The target was a carrier domain-containing protein from Kitasatospora, possibly a single domain of it. Its site spanned helices and loops, mixing hydrophobic side chains with acidic ones.

Target sequence: MTDQPAQTSPLHLRVAEMAVAASDGSLPLDGVVAGTATFADFGMSSLSFLRLIDSLENEFGIYVDLEEAAGTLTTVDGLLRYMDGQGIDVHAG

Starting nanobody (VHH) sequence: QVQLVETGGGLVQPGGSLRLSCTASGFTFSPNLITWYRQAPGKQRELVAVINVLIGDANYTDSVRGRFTISRDNTKNMVYLQMNSLKPEDTAVYYCNVGTRRSWGQGTQVTVSS

Predicted complex (target, then binder):
């Protein structure tokens, strides 16, 4: 699956907004949408990251295993790829 | 296979304190993140506190910051949540977790009521 950071789907934007909300607004939305650096590079704390994961699980009814997903949940595109593997249609609006 | 056992819950009056304990069994297990969550009736499970054992950093959700303290006792393989100045809105079942997110203990009930 090819990442498309310059093309923003409705779901890509929603997940980016969820990441910013989980950080109480501390992450830069434009940078998160663009996906040119990781959440940690933008300063996301472990608490904020886990809040994001919890939000994704609640919103989309998925189950995230952090041991299984190690190293892949660092950007919005990484989250979308993981969600796609869980059966979420990440290309729909 | 990790098994998590939460203890220390109970009924307390507002302003009271409780110390919750979490024992992770299933043997040699050293997670990077150790968390406490809580779930009130009719609400979603929410993150309360996390300790990152690699950097020694602890973080708390705003509603408990300054009142709750997460800590670890490596000599006993125990994690604690010290809860002070308890409020009725802290009433919930409290769970600890160690990163698997597929295996949750039964939790321990905390009820704050006059």
């Amino acid at each position: 699956m090819t990442d498309q950071p310059a093309q923003t789907s409705p779901l890509h934007l929603r997940v980016a907004e969820m990441a910013v909300a989980a950080s109480d607004g501390s992450l830069p939305l434009d940078g998160v949408v663009a996906g040119t650096a990781t959440f940690a590079d933008f300063g996301m704390s472990s608490l904020s990251f886990l809040r994001l994961i919890d939000s994704l699980e609640n919103e989309f009814g998925i189950y995230v295993d952090l041991e299984e997903a190690a190293g892949t949940l660092t950007t919005v595109d990484g989250l979308l790829r993981y969600m796609d593997g869980q059966g979420i249609d990440v290309h729909a609006g | 296979q990790v098994q998590l056992v939460e203890t220390g819950g109970g009924l307390v009056q507002p302003g009271g304190s409780l110390r919750l304990s979490c024992t992770a069994s299933g043997f040699t297990f050293s997670p990077n993140l150790i968390t406490w969550y809580r779930q009130a009736p009719g609400k979603q499970r929410e993150l309360v506190a996390v300790i990152n054992v690699l950097i020694g950093d602890a973080n708390y959700t705003d509603s408990v910051r300054g009142r709750f303290t997460i800590s670890r006792d490596n000599t006993k393989n125990m994690v604690y949540l010290q809860m002070n100045s308890l409020k009725p809105e802290d009433t919930a079942v409290y769970y600890c977790n160690v990163g698997t997110r597929r295996s949750w203990g039964q939790g321990t009930q905390v009820t704050v009521s006059s």

Residues were numbered sequentially along each chain, rather than by antibody convention. Every structure and outcome was a computed view of the interface, with nothing measured in a laboratory. Each variant was made from, and compared with, the best design so far, termed the working design.

## Variant 1

The predicted outcome for Gly99Ser, Arg101Leu and Arg102Leu was a loss of affinity. In CDR3, Gly99 had grazed the target, Arg101 had formed salt bridges with target Asp54 and Glu57, and Arg102 had rested against target Tyr63. The variant could not be placed reliably. Leucine cannot form salt bridges, a plausible cost, though no mutation was isolated.

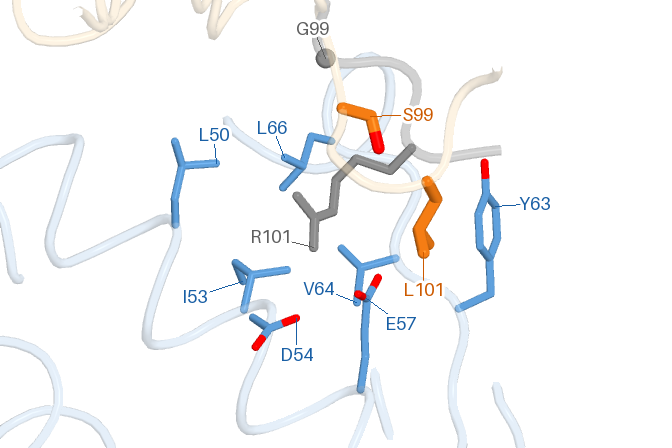
Arg101Leu and Gly99Ser near target Asp54, Glu57 and Leu66, with old side chains gray, new ones orange and target residues blue. The close-ups each come from a single predicted structure, whose polar contacts are dashed; the description keeps to bonds found in a majority of the models.

## Variant 2

When Leu33Gln and Thr100Ser were applied, predicted binding went down. Leu33 in CDR1 had packed against target Leu50, while Thr100 in CDR3 had only brushed target residues 63–65. No dependable pose emerged, but polar glutamine may have suited the hydrophobic contact poorly.

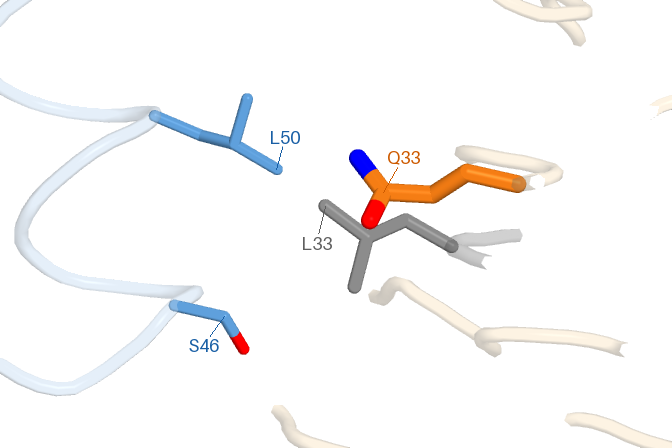
Leu33Gln beside target Ser46 and Leu50.

## Variant 3

Were the binder to take on Thr35Lys, the expected result would be weaker binding. Thr35 in CDR1 had lightly touched target Leu50. The new geometry was uncertain, but a long, charged side chain probably fitted badly beside that leucine.

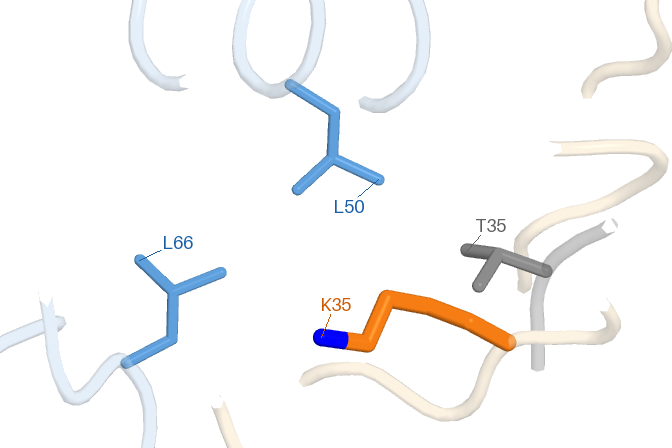
Thr35Lys near target Leu50 and Leu66.

## Variant 4

Arg102Val, placed in the working design, shifted modelled binding unfavorably. The variant had no trustworthy pose. Short, branched valine may have been unable to replace arginine against the ring of target Tyr63, and it removed a positive charge near an acidic surface.

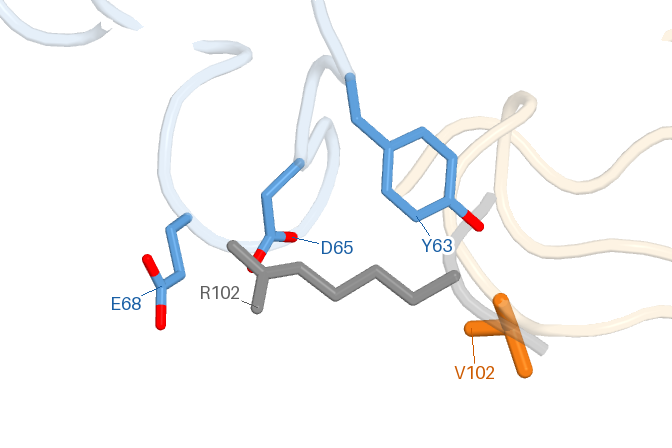
Arg102Val near target Tyr63, Asp65 and Glu68.

## Variant 5

For Leu33Ile with Arg101Lys, the prediction was lower affinity. Both mutations were conservative, yet the binder's placement became uncertain. Isoleucine's earlier branching may have disturbed packing on target Leu50, or lysine may have spanned target Asp54 and Glu57 less well than arginine's broad guanidinium group.

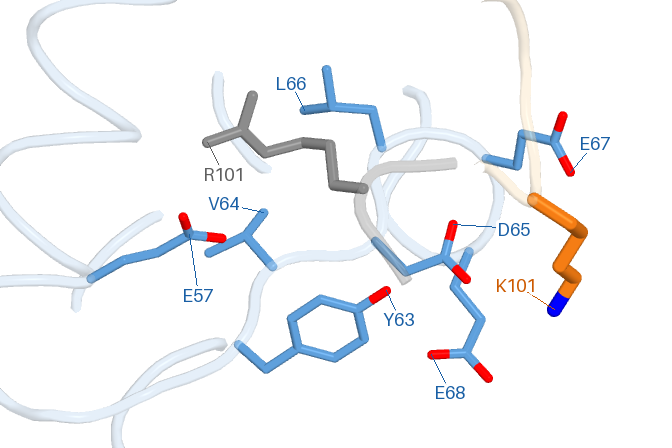
Arg101Lys, overlaid on the earlier design's pose, near target Glu57, Tyr63 and Leu66.

## Variant 6

With Leu33Thr and Arg101Lys applied, computed binding fell. Threonine offered less hydrophobic surface for target Leu50, but the new contacts were unresolved, and the lysine shared with the previous variant could equally have been responsible.

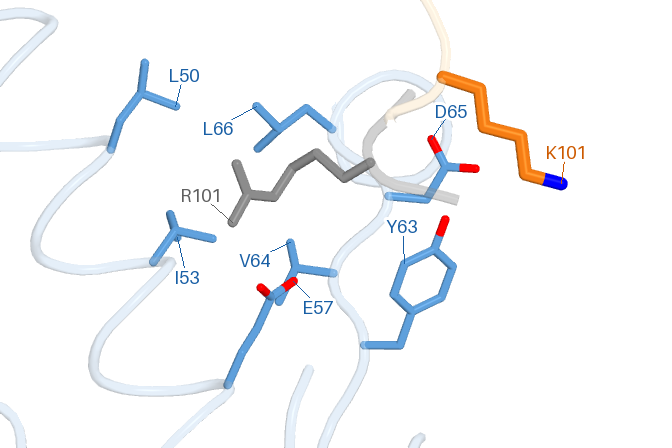
Arg101Lys, superimposed on the earlier pose, near target Ile53, Glu57 and Tyr63.

## Variant 7

Taking on Thr35Asp and Val50Tyr was predicted to weaken binding. Val50 in CDR2 had nestled against target Ser46, Leu47 and Leu50. No reliable complex was obtained. Tyrosine may have crowded that patch, while aspartate would have put a charge beside target Leu50.

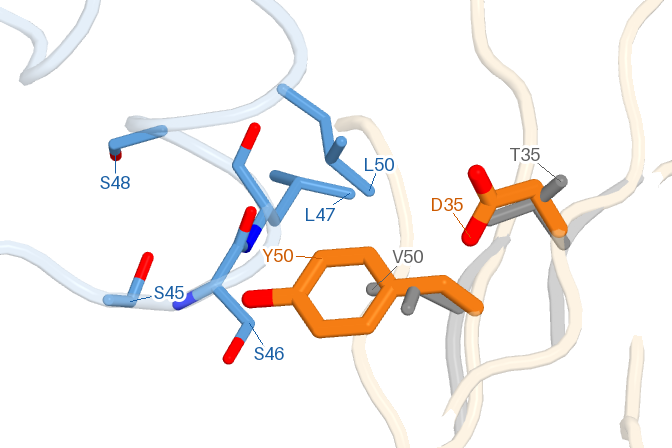
Val50Tyr and Thr35Asp, laid onto the earlier pose, near target Ser46, Leu47 and Leu50.

## Variant 8

Leu33Ile and Arg102Gly, introduced together, moved predicted binding unfavorably. The pose was doubtful, but glycine left no side chain to meet target Tyr63 and may have loosened CDR3. Any effect of isoleucine at target Leu50 could not be separated from this.

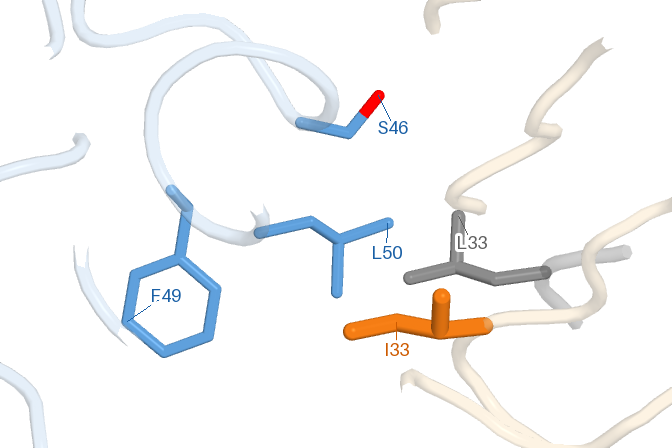
Leu33Ile near target Ser46, Phe49 and Leu50.

## Variant 9

The computed outcome for Leu33Val, Gly99Tyr and Arg101Lys was reduced affinity. Without a credible pose, several explanations remained open: valine falling short of target Leu50, tyrosine lacking room where glycine had skimmed target Leu66, or lysine weakening the salt bridges.

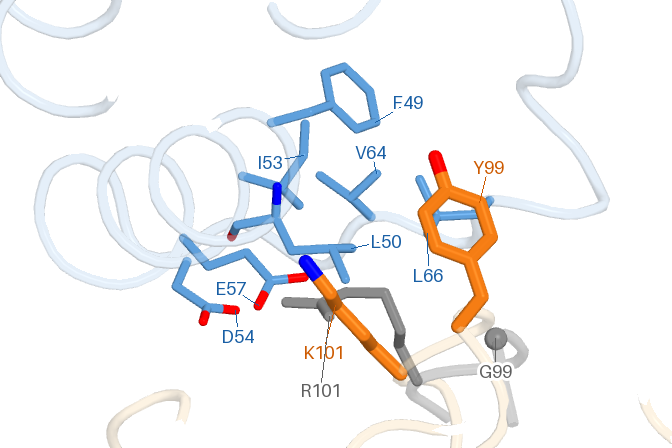
Arg101Lys and Gly99Tyr, overlaid on the earlier pose, near target Asp54, Glu57 and Leu66.

## Variant 10

When Leu33Phe, Asn59His and Arg101Ser were applied, modelled binding declined. Rings replaced the side chains that had met target Leu50 and Leu47, respectively, and serine could not reproduce arginine's salt bridges. The binder's position was uncertain, as was each mutation's share in the loss. The starting sequence remained the working design.

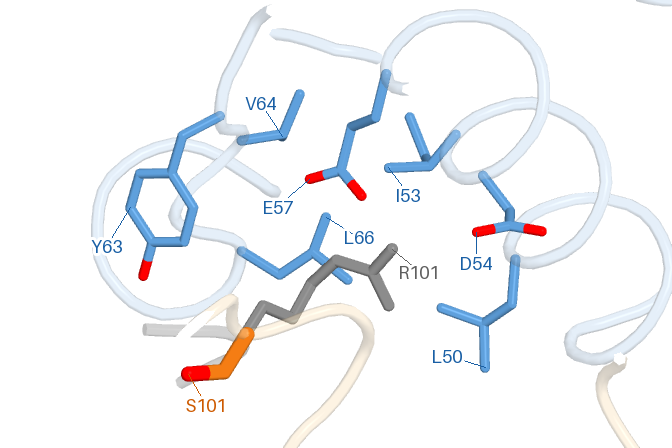
Arg101Ser near target Ile53, Asp54 and Glu57.

## Variant 11

Were the binder to adopt Ala58Ser and Asn59Ser, the expected result would be improved binding. In CDR2, Asn59 had leaned on target Leu47, whereas Ser59 hydrogen-bonded to that residue's backbone. Position 58 made no steady contact before or after. Elsewhere, binder Asn32 gained hydrogen bonds to target Glu67, and binder Leu33 reached target Ala70. The small hydroxyl at 59 plausibly helped, although the mutations were not separated. Both were carried forward.

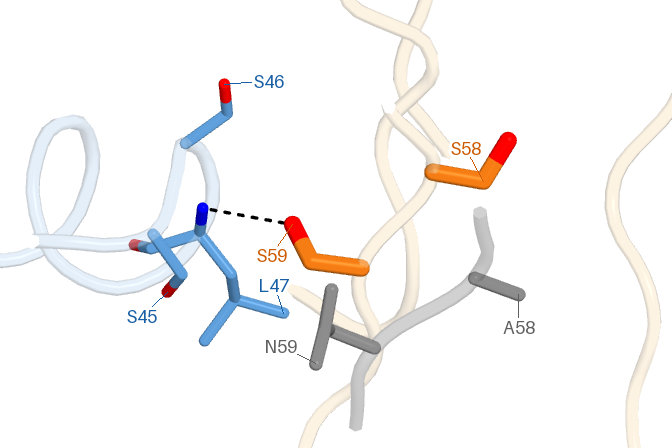
Asn59Ser and Ala58Ser near target Ser45, Ser46 and Leu47.

## Variant 12

Gly99Phe and Arg101His, placed in the working design, shifted predicted binding sharply downward. Gly99 had shared a backbone-to-backbone hydrogen bond with target Leu66, while Arg101 had paired with target Asp54 and Glu57 and bonded to the backbone of target Val64. No convincing pose remained. Phenylalanine may have blocked the close approach of the backbones, and histidine, shorter and mostly neutral, was probably a poor partner for the acids.

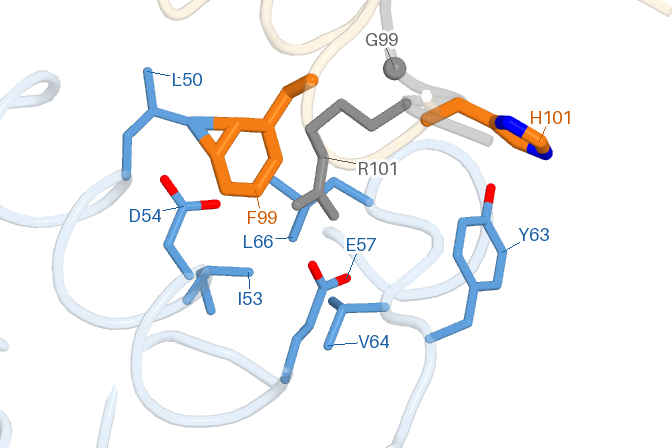
Arg101His and Gly99Phe near target Asp54, Glu57, Val64 and Leu66.

## Variant 13

The predicted outcome for Leu54Tyr was a loss of affinity. Both side chains at this CDR2 position lay against target Ala70, so that contact did not explain the result. However, the recently gained contacts of binder Asn32 and Leu33 disappeared, suggesting that the larger ring disturbed neighboring CDR1.

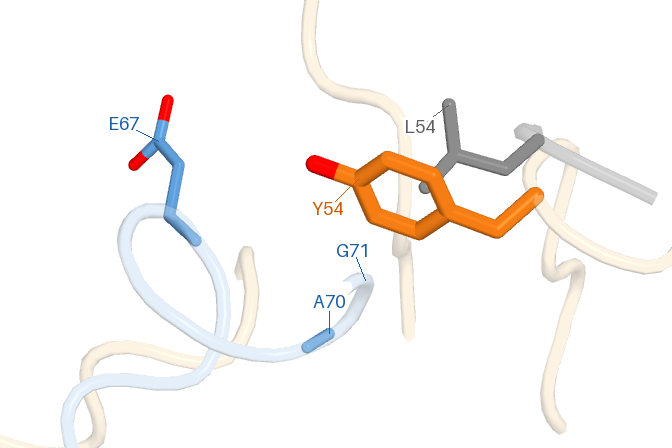
Leu54Tyr near target Glu67, Ala70 and Gly71.

## Variant 14

When Ser59Val was applied, computed binding dropped steeply. Valine lacked the hydroxyl through which serine had bonded to the backbone of target Leu47, and the binder could no longer be positioned with confidence. This single mutation suggested that the position favored a small hydrogen-bonding side chain over a branched hydrophobic one.

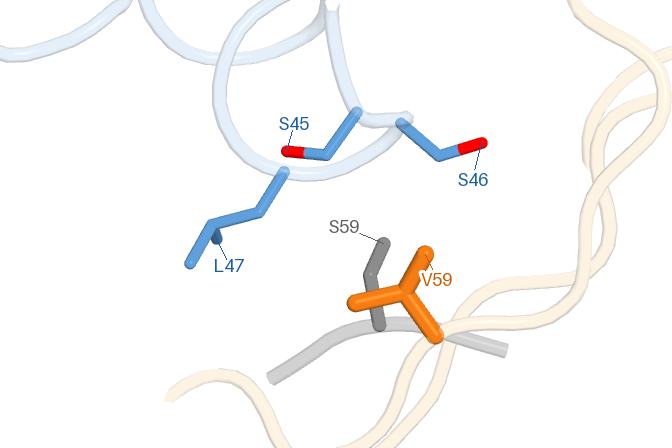
Ser59Val near target Ser45, Ser46 and Leu47.

## Variant 15

Taking on Thr35Val was predicted to improve binding. Threonine had only grazed target Leu50, whereas valine packed against it. Exchanging a hydroxyl for a methyl group at similar size probably suited this hydrophobic spot, consistent with the losses in variants carrying lysine or aspartate there.

Binder Leu47 also gained contact with target Arg51, and binder Gly99 and Thr100 with target Glu67. Binder Asn32 lost a hydrogen bond to that glutamate, and binder Leu33 left target Ala70. The mutation was kept.

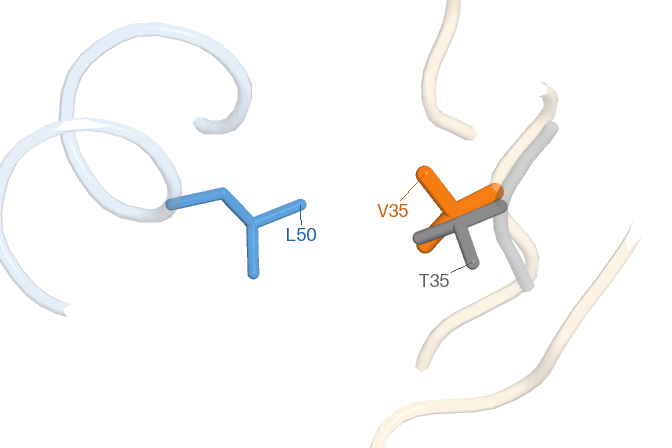
Thr35Val beside target Leu50.

## Variant 16

Ser30Arg, Val53Ser and Val98Ser, placed in the working design, shifted modelled binding favorably. Val98 in CDR3 had scarcely reached target Glu67, but Ser98 packed against it and formed a hydrogen bond, as befits a hydroxyl beside a carboxylate. Binder positions 30 and 53 had no steady contact in either design, making Ser98 the likeliest contributor, though an unproven one.

Binder Ile55 additionally met target Ala40, while binder Asn32 and Leu33 lost their backbone hydrogen bonds to target Glu67, and Leu33 its packing on target Leu66. All three mutations were retained.

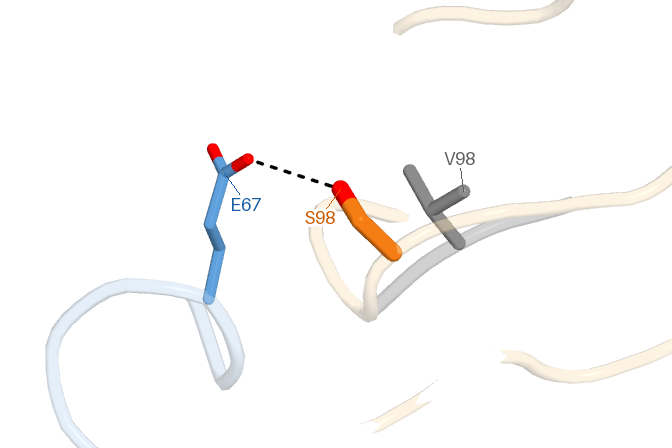
Val98Ser beside target Glu67.

## Variant 17

For Arg102Met, the prediction was a loss of affinity. Methionine still lay against target Tyr63, but contacts with target Glu67 rearranged: binder Asn32 and Leu33 regained hydrogen bonds, while binder Ser98 lost its own and binder Phe29 and Thr100 lost their packing. Together with the earlier replacements, this suggested that arginine supplied more than packing, perhaps through its charge.

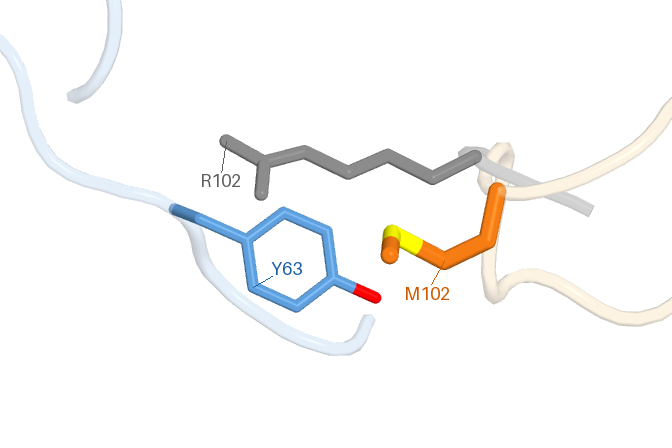
Arg102Met beside target Tyr63.

## The final design and the target's preferences

Variant 16 was the best design overall, with a confidently modelled interface and far better predicted binding than the start. It carried Ser30Arg, Thr35Val, Val53Ser, Ala58Ser, Asn59Ser and Val98Ser.

Final sequence: QVQLVETGGGLVQPGGSLRLSCTASGFTFRPNLIVWYRQAPGKQRELVAVINSLIGDSSYTDSVRGRFTISRDNTKNMVYLQMNSLKPEDTAVYYCNSGTRRSWGQGTQVTVSS

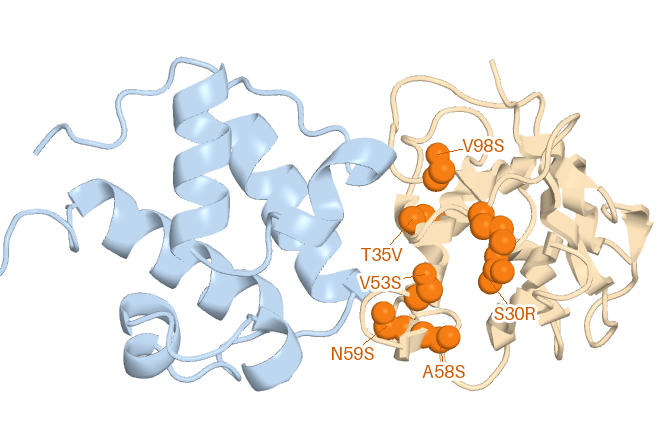
The final complex, with the target pale blue, the binder pale orange and side chains differing from the start as orange spheres.

The predictions favored aliphatic side chains over the target's Leu47–Leu50 patch, supplied by binder Val35, Leu47 and Val50. Beside these, they favored compact hydrogen-bonding groups, notably Ser59 for the backbone of target Leu47. Binder Asn52 and Asp57 bonded to target Ser46, although neither was varied. Along the target's acidic surface, the preferred CDR3 offered Ser98 to target Glu67, Gly99 to the backbone of target Leu66, Arg101 to target Asp54 and Glu57, and Arg102 to target Tyr63.

Among single mutations, the predictions argued against lysine at binder position 35, tyrosine at 54, valine or methionine at 102, and especially valine at 59. Less directly, combined mutations cautioned against aspartate at 35, aromatic bulk at 50 or 99, and replacing Leu33 or Arg101, even conservatively. Overall, the predictions favored keeping both CDR3 arginines and matching small side chains to the polarity of the surface they faced.